Substitutions in an antibody Fv against a PABC domain

The target was the PABC domain of the cytoplasmic and nuclear polyadenylate-binding protein from Neosartorya fischeri.

Target sequence: TGGLTAQTLNAVPPPQQKQMLGEALYPKIQAQQPELAGKITGMLLEMDNTELLGLLEDEEALRAKVDEALSVYDEYMK

Starting Fv, with heavy (HC) and light (LC) chains each numbered sequentially: VH: QVQLVQSGAEVKKPGASVKVSCKAFGYTFTWYFLHWVRQAPGQGLEWVGWILPDDGKTNYAQKFQGRVTMTRDTSISTAYMELSRLRSDDTAVYYCARNALLRRAFDIWGQGTMVTVSS VL: DIQMTQSPSSVSASVGDRVTIACRASESVGDVLNWYQQRPGKAPQLLIYAASRLQSGVPSRFSGSGSGTDFTLTINSLQPEDFATYYCQQLYSGIATFGGGTKLEIK

All structures and binding outcomes here were computed rather than measured.

In round 1, HC N99W/L102S was predicted to weaken binding greatly. HC Asn99 had hydrogen-bonded to and rested against target Tyr76, while HC Leu102 had touched target Met43 and made a backbone hydrogen bond to target Glu46. The variant could not be placed reliably on the target, and the two substitutions' effects could not be separated. The starting design remained the incumbent.

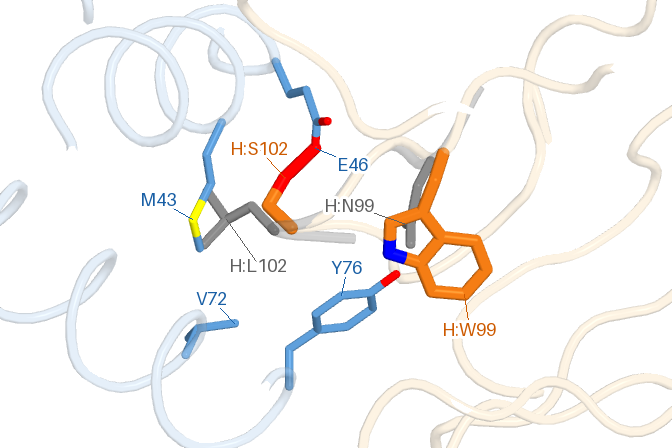
HC N99W/L102S near target Met43, Glu46, Val72 and Tyr76, with old side chains gray, new ones orange and target residues blue. Each close-up shows one of several predicted models, with close polar atoms joined by dashes; the discussion ignores those that don't recur across predictions.

When LC G94A was introduced in round 2, predicted binding was essentially unchanged. Glycine had only grazed target Tyr76, whereas alanine's methyl group packed against it. Gains elsewhere, including a salt bridge from HC Arg103 to target Glu46, may have been offset by lost contacts with target Gly42. The substitution was not kept.

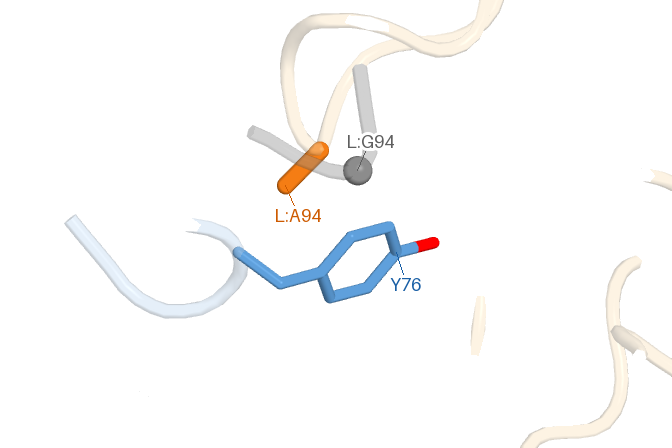
LC G94A beside target Tyr76.

Under HC N99S, in round 3, modelled binding was far worse, and the incumbent stood. No dependable bound structure emerged, but this time the effect belonged to one position. Serine was probably too short to reproduce asparagine's hydrogen bond and packing with target Tyr76.

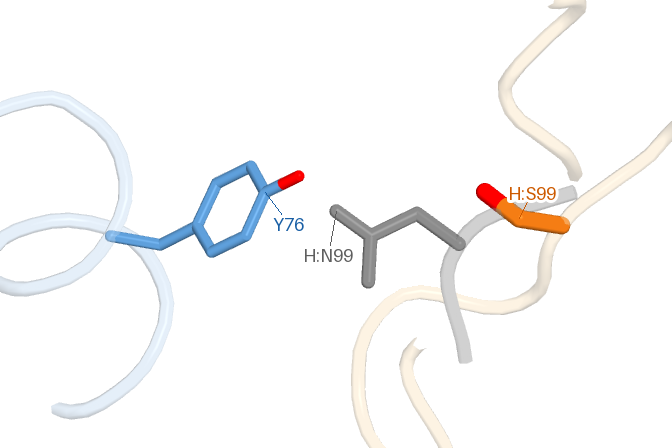
HC N99S beside target Tyr76.

Given HC Y32L in round 4, the Fv was expected to bind no differently. Tyrosine had lain against target Gly42 and hydrogen-bonded to its backbone. Leucine, which has no hydroxyl, leaned on target Glu46 instead. The Fv shifted, gaining contacts with target Val72, Tyr76 and Met77 while HC Trp31 lost part of its packing. This apparently even trade was not adopted.

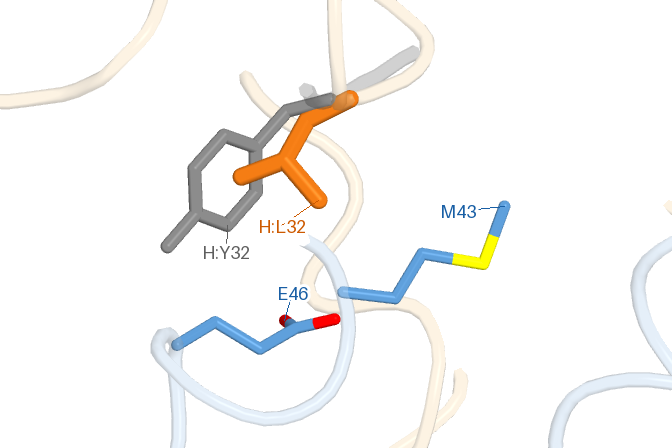
HC Y32L near target Met43 and Glu46, with the old binder laid onto the new pose.

With LC G94Y in round 5, binding was predicted to stay about the same. Where glycine had hardly reached target Tyr76, tyrosine packed against it and target Lys78, and hydrogen-bonded to the latter's backbone. However, HC Tyr32 lost its hydrogen bond to target Gly42 and HC Asn99 its packing with target Tyr76, perhaps cancelling the benefit. The incumbent stayed.

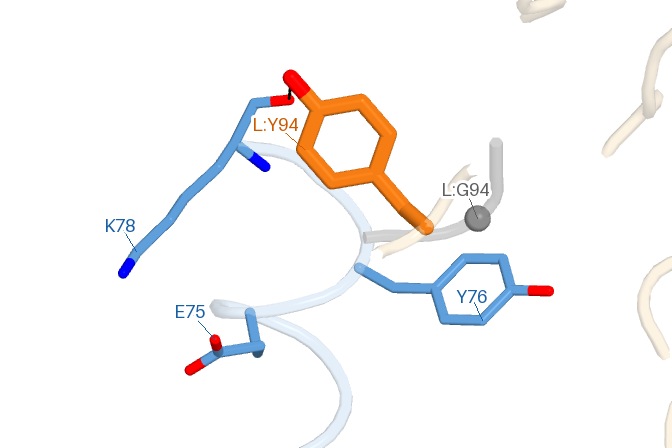
LC G94Y near target Glu75, Tyr76 and Lys78.

When HC W31S was introduced in round 6, computed binding improved. Tryptophan had covered target Gly22, Tyr26, Gly38, Thr41, Gly42 and Leu45, of which serine touched only Gly42. Meanwhile, HC Leu101 gained target Val72, and HC Leu102 exchanged target Met43 for Leu44 and Met47. The smaller residue may have let the third HC loop settle differently, though the contacts did not clearly explain the gain. This variant became the incumbent.

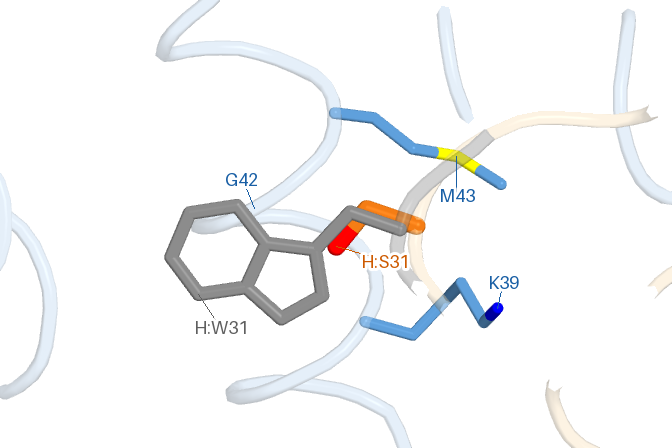
HC W31S near target Lys39, Gly42 and Met43, with the old binder laid onto the new pose.

Under HC S31F/N99D plus LC S93R, in round 7, predicted binding was about the same. HC Phe31 extended serine's contact with target Gly42 to Gly38 and Leu45. HC Asp99, close to asparagine in shape, preserved the hydrogen bond and packing with target Tyr76. LC Ser93 had skimmed target Glu75 and Tyr76, whereas arginine put a positive charge near target Lys78. Repulsion might have offset the added packing, and the set was dropped.

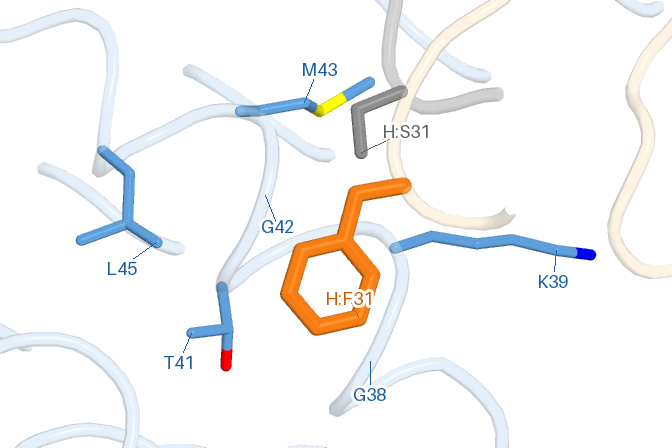
HC S31F near target Gly38, Gly42 and Leu45.

Given LC G94A in round 8, the incumbent was again expected to bind no differently. Alanine turned glycine's marginal contact with target Tyr76 into packing against both Glu75 and Tyr76, but HC Phe33 lost target Tyr73 and Met77. It was not carried forward.

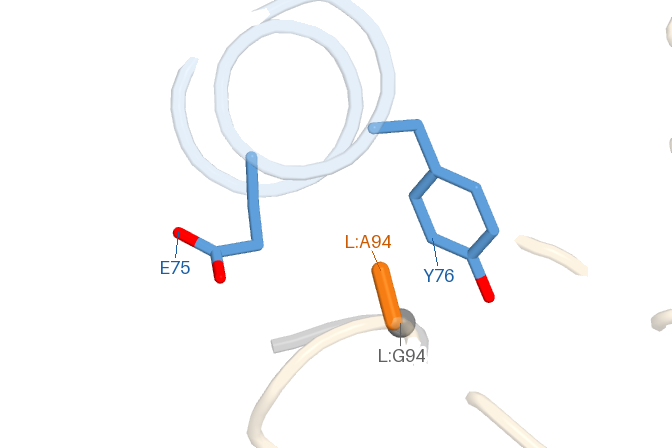
LC G94A beside target Glu75 and Tyr76.

With LC Y92R in round 9, binding was predicted to improve. Tyrosine had only brushed target Glu75, and arginine made no lasting target contact, so direct contacts did not explain the result. A new salt bridge between HC Asp55 and target Lys39 may have helped, as might longer-range attraction between the arginine and target Glu75. The substitution joined the incumbent.

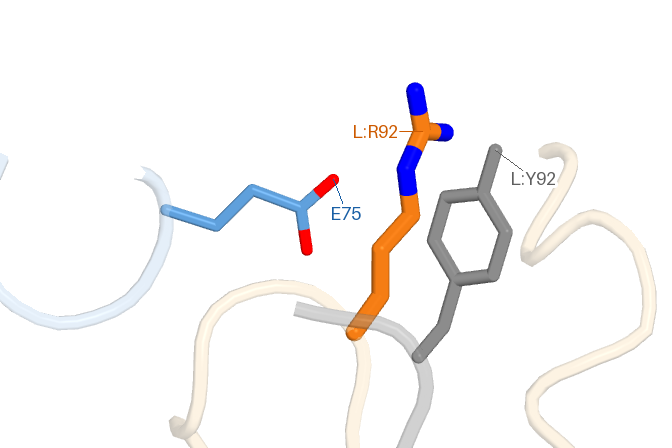
LC Y92R near target Glu75.

When HC L52D and LC S93R/G94A were introduced in round 10, modelled binding improved. HC Leu52 had rested on target Met77, whereas aspartate formed a salt bridge with target Lys39. LC Arg93 traded serine's contact with target Glu75 for packing against target Lys78 and hydrogen bonds to the target backbone at Tyr76 and Lys78. LC Ala94 nestled against target Tyr76 and Met77, where glycine had made little contact. The Fv also shifted, adding hydrogen bonds from the first HC loop to target Gly38, Lys39 and Gly42. Charge pairing plausibly helped, but no single substitution could be credited. All three were kept.

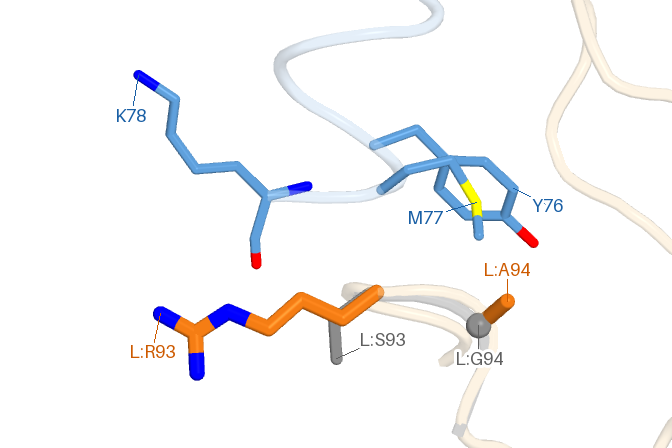
LC S93R/G94A near target Tyr76, Met77 and Lys78, with the old binder laid onto the new pose.

Under HC S31W/D54E, in round 11, predicted binding was better. Serine's hydrogen bond to the backbone of target Gly38 gave way to tryptophan's broad coverage of target Gly22, Tyr26, Gly38, Thr41, Gly42 and Leu45. Glycines leave room on a helix surface for such a flat ring. HC Asp54 had scarcely reached target Lys39, but glutamate, one methylene longer, formed a salt bridge with it. Both were carried forward. Since removing tryptophan had helped earlier, either its value depended on the surrounding design or the glutamate supplied the gain.

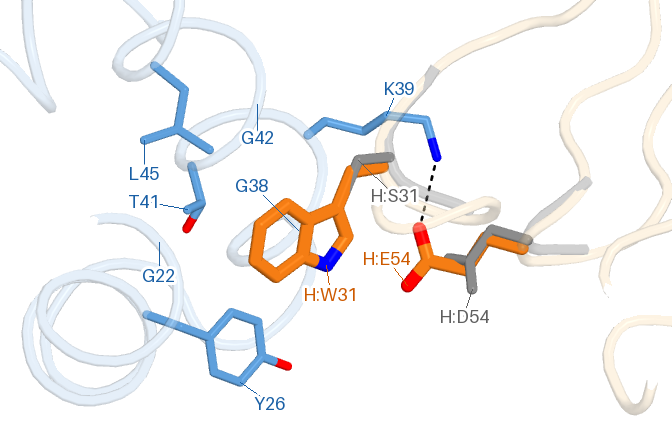
HC S31W/D54E near target Gly22, Tyr26, Gly38, Lys39, Thr41, Gly42 and Leu45.

Given HC W31N/E54Y/L102K in round 12, the Fv was expected to bind worse. HC Asn31 retained only target Gly38 from tryptophan's patch, and HC Tyr54 lost the salt bridge to target Lys39. HC Lys102 preserved leucine's contacts with target Met43 and Glu46, including the backbone hydrogen bond. The first two changes therefore looked the likelier causes, although neither was isolated. The incumbent held.

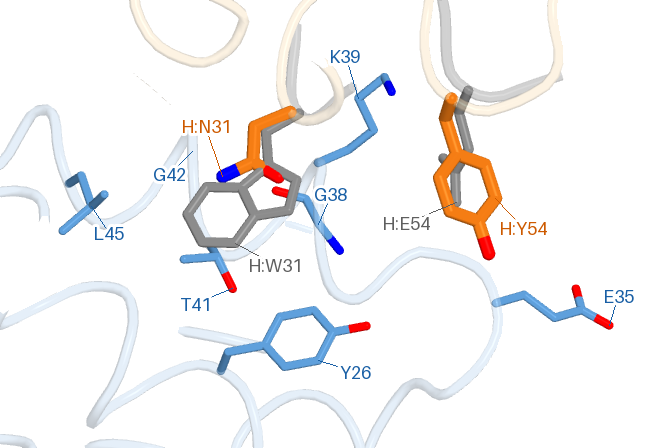
HC W31N/E54Y near target Tyr26, Glu35, Gly38, Lys39 and Gly42.

With HC N99E and LC L91F in round 13, binding was predicted to weaken slightly. Both new residues packed against target Tyr76 as their predecessors had, and glutamate kept the hydrogen bond. Despite some gains elsewhere, HC Trp31 lost its packing and HC Tyr32 its hydrogen bond with target Gly42, suggesting that the bulkier pair disturbed the fit. Neither was kept.

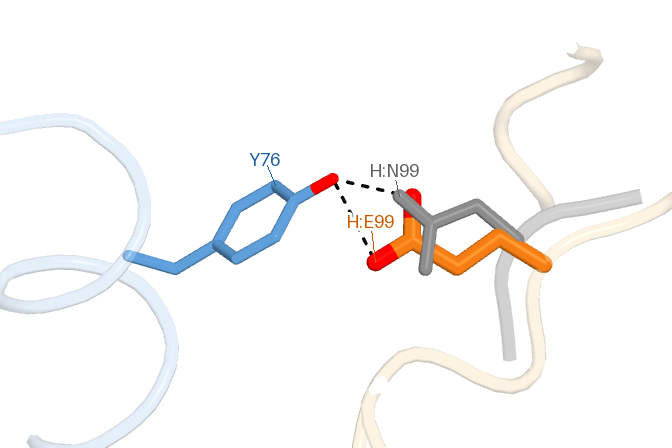
HC N99E beside target Tyr76.

When LC R93Q/A94I was introduced in round 14, computed binding was essentially unchanged. In the incumbent, LC Arg93 sat near the like charge of target Lys78. Neutral glutamine packed against that lysine and hydrogen-bonded to the target backbone at Tyr76 and Lys78. LC Ile94 touched target Tyr76 and Met77 just as alanine had, while HC Trp50 lost target Met77. This edge seemed tolerant, and the incumbent was retained.

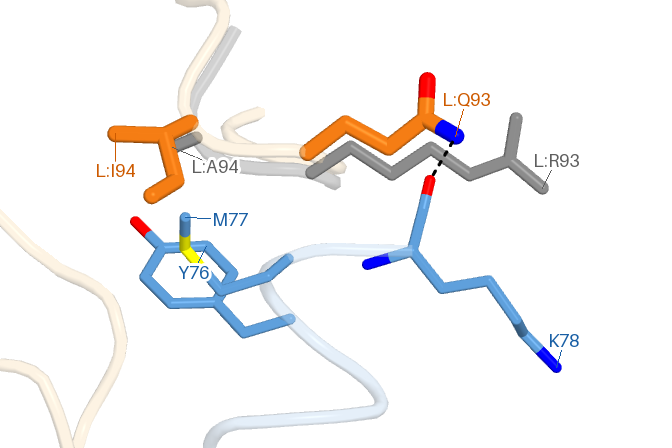
LC R93Q/A94I near target Tyr76, Met77 and Lys78.

The best design overall came from round 11 and was predicted to bind far better than the start. It carried HC L52D/D54E and LC Y92R/S93R/G94A, with HC Trp31 back in place.

Final Fv: VH: QVQLVQSGAEVKKPGASVKVSCKAFGYTFTWYFLHWVRQAPGQGLEWVGWIDPEDGKTNYAQKFQGRVTMTRDTSISTAYMELSRLRSDDTAVYYCARNALLRRAFDIWGQGTMVTVSS VL: DIQMTQSPSSVSASVGDRVTIACRASESVGDVLNWYQQRPGKAPQLLIYAASRLQSGVPSRFSGSGSGTDFTLTINSLQPEDFATYYCQQLRRAIATFGGGTKLEIK

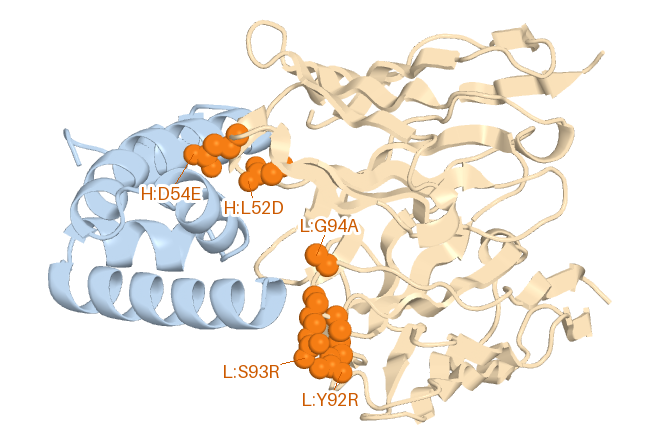
The whole final complex, with the target pale blue, the binder pale orange and side chains that differ from the start as orange spheres.

Taken together, the predictions favored acidic side chains at HC 52 and 54 facing target Lys39, and a third HC loop that laid Leu101 and Leu102 against target Met43 while its backbone and Arg103 held target Glu46. At HC 99 they favored a medium-sized polar residue able to hydrogen-bond to target Tyr76, with asparagine the best supported and aspartate tolerated in combination. Tryptophan at HC 31 covered the target's glycine-rich patch in the best design, though serine had been preferred in the starting one. Arginine was favored at LC 92 despite lacking a steady contact, while extra packing at LC 94 alone brought no predicted gain. The clearest thing to avoid was serine at HC 99. Evidence from combined substitutions also argued against added bulk at that position, and against giving up the HC 31 ring and the HC 54 acid together.